# Side-chain swaps in a minibinder against an FeS cluster biogenesis protein

The target was an FeS cluster biogenesis domain-containing protein from Lactobacillaceae. Its binding site, built mostly from loops and strands, combined a group of aspartates with exposed hydrophobic side chains and accessible backbone.

Target sequence: MKLTITDAAKEKIQNKVQGDAKFFLSLDDGVGNYSDAGSCAIDTSFDLIAVDPDLEDKDFNASMDSDLGPIYYKDYSGSFLEQNLKFDVMYNALILSGDSGMIDGNVPVIDKRK

Starting binder, 63 residues: GKKEPLFANFRQKKGKITASVDDVEIPAKLIGKNIIEVEVDGKTYTTDKKEIKHNFAYVYEQQ

In silico complex, binder last:
Amino acid sequence: MKLTITDAAKEKIQNKVQGDAKFFLSLDDGVGNYSDAGSCAIDTSFDLIAVDPDLEDKDFNASMDSDLGPIYYKDYSGSFLEQNLKFDVMYNALILSGDSGMIDGNVPVIDKRK
Amino acid sequence: GKKEPLFANFRQKKGKITASVDDVEIPAKLIGKNIIEVEVDGKTYTTDKKEIKHNFAYVYEQQ
Repeated sequence: MKLTITDAAKEKIQNKVQGDAKFFLSLDDGVGNYSDAGSCAIDTSFDLIAVDPDLEDKDFNASMDSDLGPIYYKDYSGSFLEQNLKFDVMYNALILSGDSGMIDGNVPVIDKRK
Repeated sequence: GKKEPLFANFRQKKGKITASVDDVEIPAKLIGKNIIEVEVDGKTYTTDKKEIKHNFAYVYEQQ
């Protein structure tokens, strides 16, 4: 699984997250340390979470290749993902798409480093 | 009248709608079951919740 990151998306991510980080692509399903328990989302929703590079989280047990290094995700959320993924920017929001089309038109970048 | 829609992004958590325009969080509320109202620069914009696809939609200025 590979995530292509456009120049615009990389700039947006790096403007919010400067320096060393490990990245989680976190499905907002109420599971794990980066998704609150609660009602279902309107649509499939992912957050891009920056954590300290040495942080380990048992829920984030799979990875994809990217120009930002490995991006970790919850393995079962792969059912919403594709072999070839893309981050781009549309109207100043980070968006996630695959070969089949749009996956999430609103991917917040959230810095959780200490 | 002349109406310029805004492109807005949405999330729903625990029944609450949140919104942003140009990656800036803005006030939003659900009116009844189906109408989402957002406020930008003192103006009110609306959309039907069903128009939101992949967490985004255009919102239109209220008269």

Every structure and binding outcome here was computed, with no affinity measurement behind it.

In the starting model, binder R11 formed salt bridges with target D28, D47 and D104. Binder Q12, I17 and I52 gathered around target I42, while binder F7 and F56 lay against target M90. Each trial altered the current lead, meaning the best design up to that point, and was compared with it. All swaps were in the binder.

## Trial 1: F7I/K13R

F7I/K13R was predicted to improve binding and became the current lead. Both positions lay in the first strand. Isoleucine kept the phenylalanine's contact with target Y91 but gave up M90. Lysine had paired only with target D28, whereas arginine, with its broad charged head, also reached D47. The added salt bridge plausibly helped, though this trial did not separate the swaps.

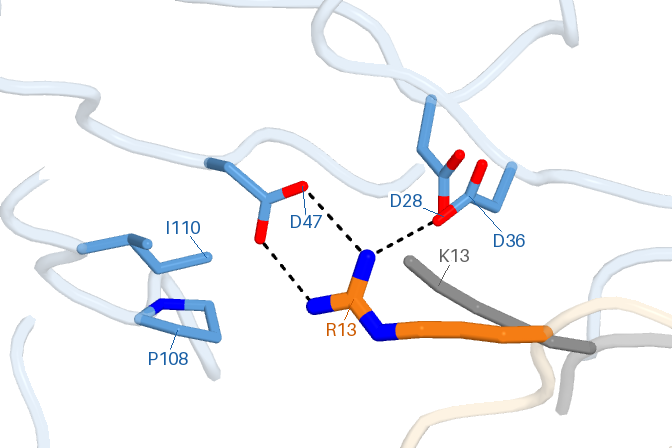
K13R, with the old side chain in gray, the new one in orange and target residues, including D28 and D47, in blue. Here and below, any dashes link polar atoms that lie close in one sampled model; only those that persist from model to model count as bonds in the text.

## Trial 2: K14R/D23L

With K14R/D23L, the design was predicted to bind much worse. In the lead, these loop residues formed salt bridges, K14 with target D36 and D23 with target K12. The variant could not be placed reliably, so its contacts were unknown. Leucine cannot form a salt bridge, but either swap could have been responsible.

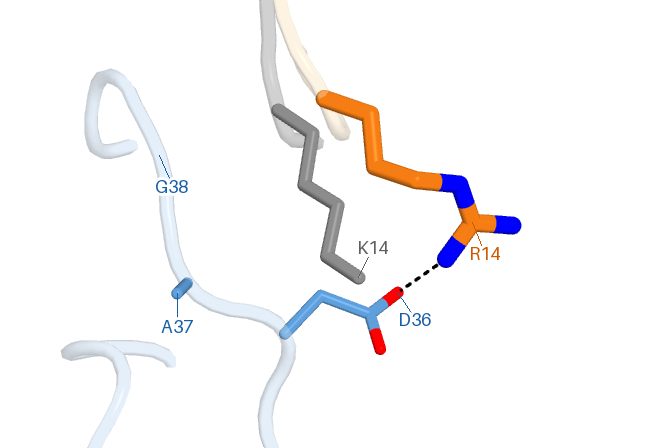
K14R beside target D36, A37 and G38.

## Trial 3: Q12V/K14E

Q12V/K14E was predicted to impair binding. Valine preserved the packing against target I42 and added a backbone hydrogen bond to it. Glutamate, however, lost the lysine's salt bridge to target D36, and binder R13 let go of target D47. A negative charge may have been unwelcome beside this acidic surface, although its effect was not isolated.

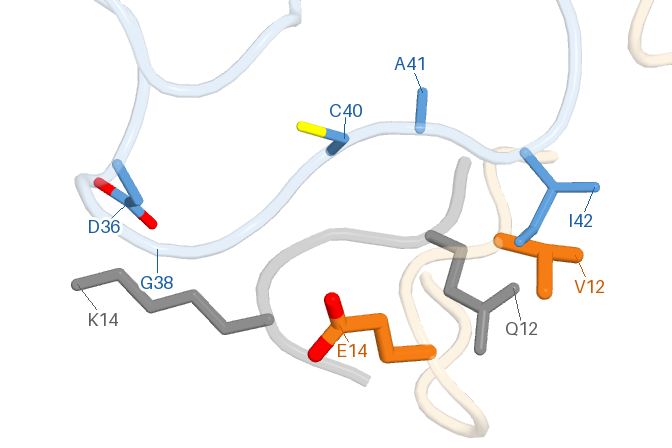
Q12V/K14E with target D36, C40 and I42.

## Trial 4: K50S/F56Q

The K50S/F56Q variant was predicted to bind better and took over as the current lead. Loop position 50 had no lasting target contact before or after. In the sixth strand, F56 had rested on target M90, M102 and G105. Glutamine left the methionines and hydrogen-bonded to the G105 backbone. This suggested that a well-placed polar bond could outweigh hydrophobic contact here, though an indirect effect of K50S remained possible.

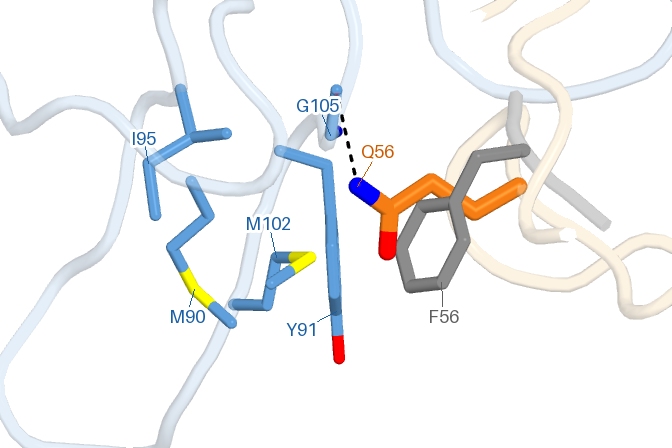
F56Q with target M90, M102 and G105.

## Trial 5: H54L

On its own, H54L was predicted to impair binding. Leucine retained this loop position's backbone bonds to target D43 and G105, but lost the histidine's contact with target D104 and its hydrogen bond to the M102 backbone. Binder N55 also lost its bond to target T44, and binder K14 its salt bridge. A purely hydrophobic side chain may have unsettled this polar loop.

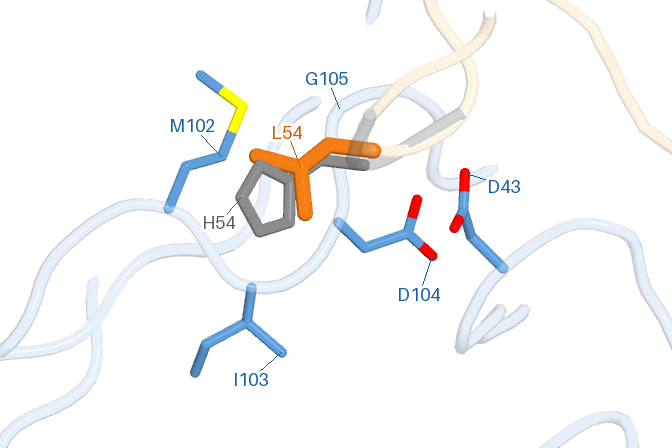
H54L among target D43, M102, D104 and G105.

## Trial 6: K14R/N55Y

K14R/N55Y was predicted to impair binding severely, and no dependable model of the complex emerged. In the lead, K14 paired with target D36, while N55 hydrogen-bonded to target D43, T44, S45 and D104. A bulky tyrosine would probably struggle to reproduce that compact network. Yet K14R had also been present in trial 2, so the loss could not be assigned to N55Y alone.

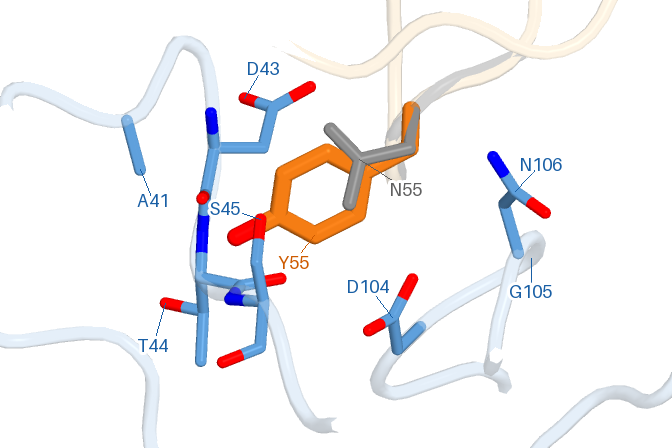
N55Y, with the variant laid onto the earlier design's pose, near target D43, T44, S45 and D104.

## Trial 7: F10L

The F10L design was predicted to bind worse. Both residues bonded to target N106 through their backbone, so direct contacts did not explain the result. Elsewhere, binder I17 lost contact with target I42, and binder H54 lost its bond to target M102. The ring may have supported the binder's own shape.

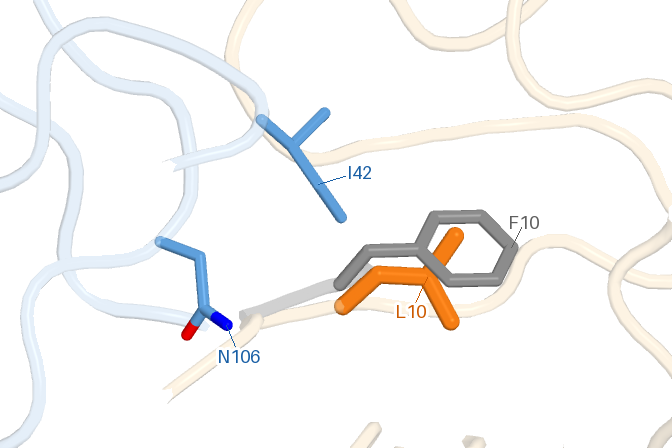
F10L with target I42 and N106.

## Trial 8: N9L

N9L was predicted to improve binding and was carried forward into the current lead. Like the asparagine, leucine lay against target N106. Binder D22 regained a hydrogen bond to target N92, and binder Q56 now touched target Y91, although the salt bridge from binder K14 to target D36 disappeared. Asparagine had made no hydrogen bond to the target in the previous lead, so a nonpolar side chain was perhaps less costly to bury.

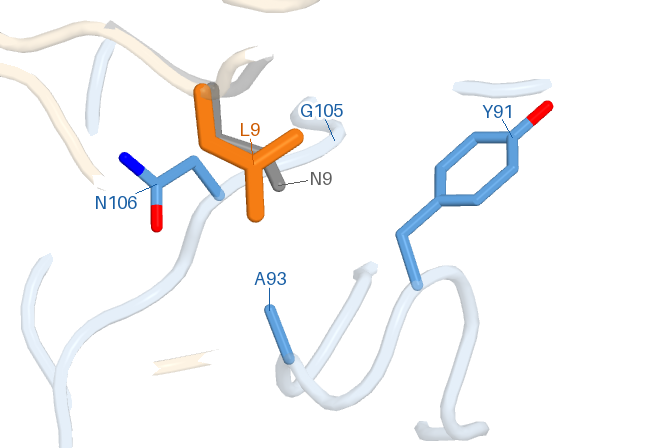
N9L near target Y91, A93, G105 and N106.

## Trial 9: R11W

After R11W, the design was predicted to bind far worse. From the first strand, arginine had paired with target D28 and D47, touched S45 and hydrogen-bonded to the F46 backbone. Tryptophan replaced all of this with a contact to target N106. The likely lesson was that a neutral ring could not stand in for a positive charge among these aspartates.

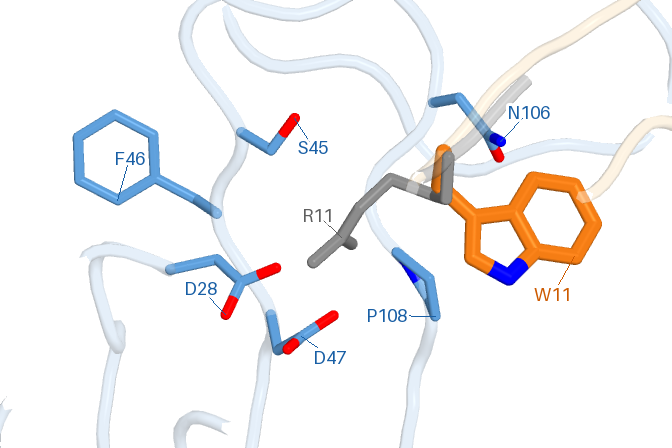
R11W with target D28, F46, D47 and N106.

## Trial 10: H54N

H54N left predicted binding about the same, and the lead kept its histidine. Asparagine preserved the backbone bonds to target D43 and G105 and the packing against M102. Like leucine, it lost the hydrogen bond to the target M102 backbone, so that bond appeared dispensable. Unlike leucine, it left binder N55's network intact, consistent with a preference for a compact polar residue.

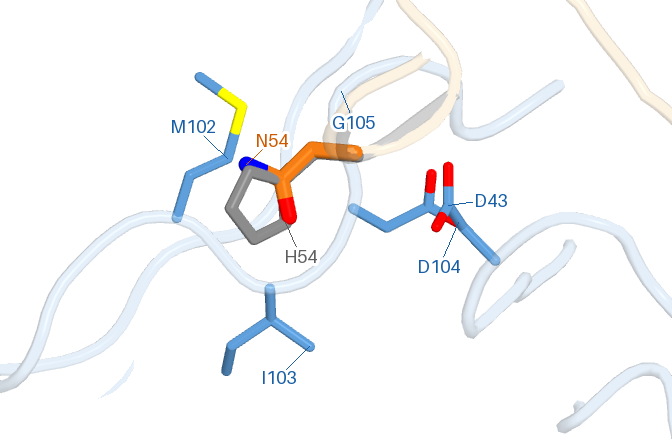
H54N beside target D43, M102 and G105.

## Trial 11: I7Y/G15D

Together, I7Y/G15D were predicted to impair binding. Tyrosine met target Y91, as isoleucine had. Loop residue G15 had only grazed target S39, and aspartate found no stable partner. Binder D22 lost its bonds to target N92, and binder Q56 left target Y91. Extra bulk at position 7, or added charge and stiffness at 15, could have been the cause.

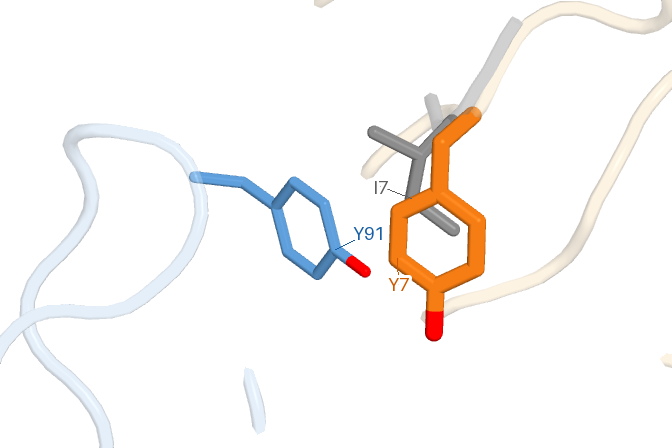
I7Y next to target Y91.

## Trial 12: R13H/H54Y

The R13H/H54Y variant was predicted to bind worse. Histidine, shorter than arginine and mostly neutral, lost the salt bridges to target D28 and D47. Tyrosine kept the backbone bonds of position 54 and added contact with target I103, but lost the hydrogen bond to M102. The missing charge seemed the likelier cause, though neither swap was tested alone.

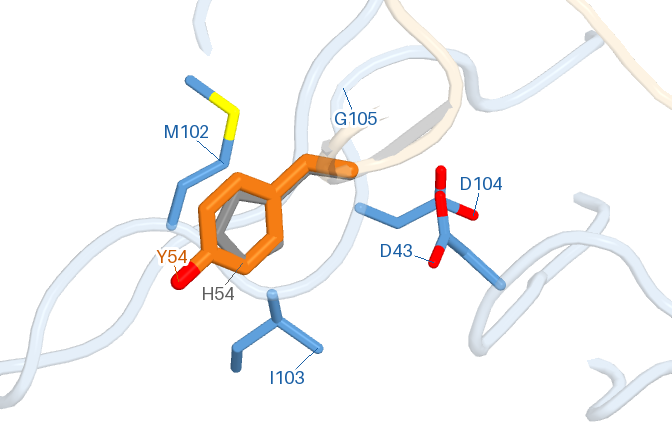
H54Y with target D43, M102, I103 and G105.

## Trial 13: Q56F/Q62N

Q56F/Q62N was predicted to impair binding sharply. Loop position 62 made no persistent target contact with either residue. The restored phenylalanine lay against target M90, Y91 and M102 but could not bond to the G105 backbone, and binder D22 lost its bonds to target N92. Read with trial 4, this pointed toward glutamine at 56, although both comparisons included a second swap.

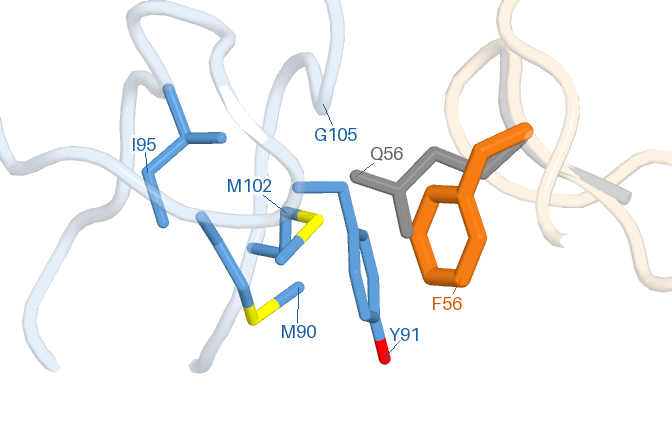
Q56F among target M90, Y91, M102 and G105.

## Trial 14: K14T

With K14T alone, the design was predicted to bind much worse. Lysine had rested against target D36, whereas threonine held no steady contact, and the binder shifted position. Binder I7 left target Y91, and binder L9 and F10 left target N106. Binder P5 and A8 met that tyrosine instead. The one local contact lost did not readily explain so large a change.

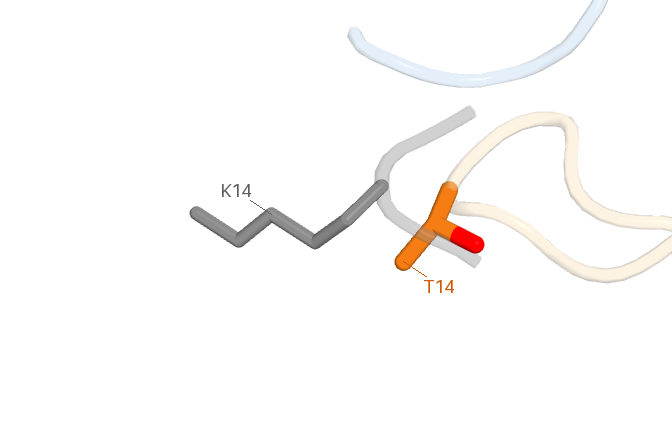
K14T, with the old binder laid onto the new pose and no target residue near enough to draw.

## Trial 15: I7F/H54N

I7F/H54N was predicted to impair binding. Phenylalanine still touched target Y91, and asparagine kept the backbone bonds to target D43 and G105. However, binder D22 lost its bonds to target N92, and binder D23 its salt bridge to target K12. Because H54N alone had been neutral in the same lead, I7F was the probable cause. As with tyrosine, a ring here may have disturbed the binder's D22 loop.

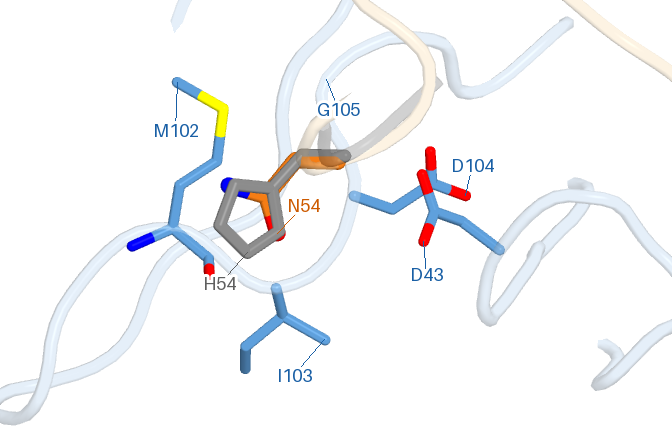
H54N near target D43, M102, D104 and G105.

## Trial 16: Q12F/K14A

Q12F/K14A was predicted to bind about as well as the current lead and was not adopted. Phenylalanine kept the glutamine's contact with target I42, which binder K49 now touched in place of I17 and I52. Alanine only brushed the target loop from D36 to C40. Lysine at 14 was therefore not essential in this pairing. Either F12 compensated, or the earlier trouble came from threonine itself, perhaps its branched shape.

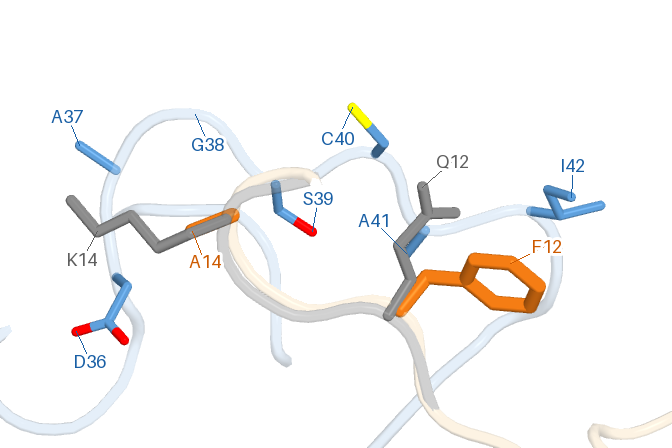
Q12F/K14A along the target stretch from D36 to I42.

## The final design

The best design came from trial 8 and carried F7I/N9L/K13R/K50S/F56Q. It was predicted to bind far better than the starting binder, with a confidently modelled interface.

Final sequence: GKKEPLIALFRQRKGKITASVDDVEIPAKLIGKNIIEVEVDGKTYTTDKSEIKHNQAYVYEQQ

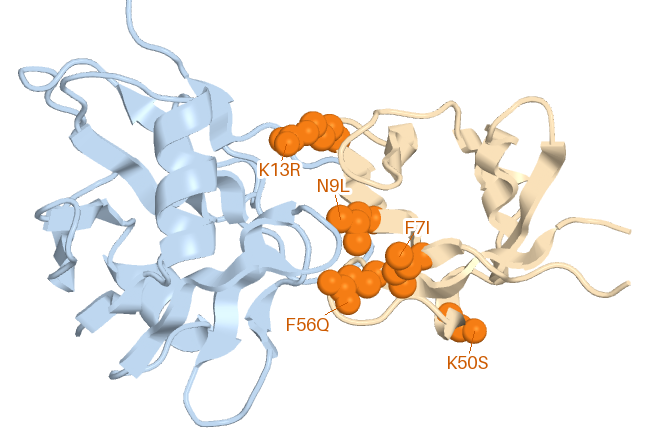
The whole final complex, with the target in pale blue, the binder in pale orange and side chains that differ from the start as orange spheres.

## What this target wants from a binder

The predictions favored long, positive side chains facing target D28 and D47, supplied by binder R11 and R13, with the clearest evidence for R11. They also favored aliphatic residues at binder positions 7 and 9, against target Y91 and N106. Binder Q12, I17 and I52 covered target I42.

Polar residues carried much of the rest. The models favored histidine or asparagine at binder position 54 and, less certainly, glutamine at 56. Between them, N55 bonded to target D43, T44, S45 and D104, while binder D22 and D23 engaged target N92, K12 and K16.

Single swaps argued against tryptophan at binder position 11, threonine at 14, and leucine at 10 or 54. Paired swaps cautioned against aromatic rings at 7, 55 and 56, histidine at 13, arginine or glutamate at 14, and leucine at 23. Overall, the predictions favored preserving salt bridges and hydrogen-bond networks over trading them for hydrophobic bulk.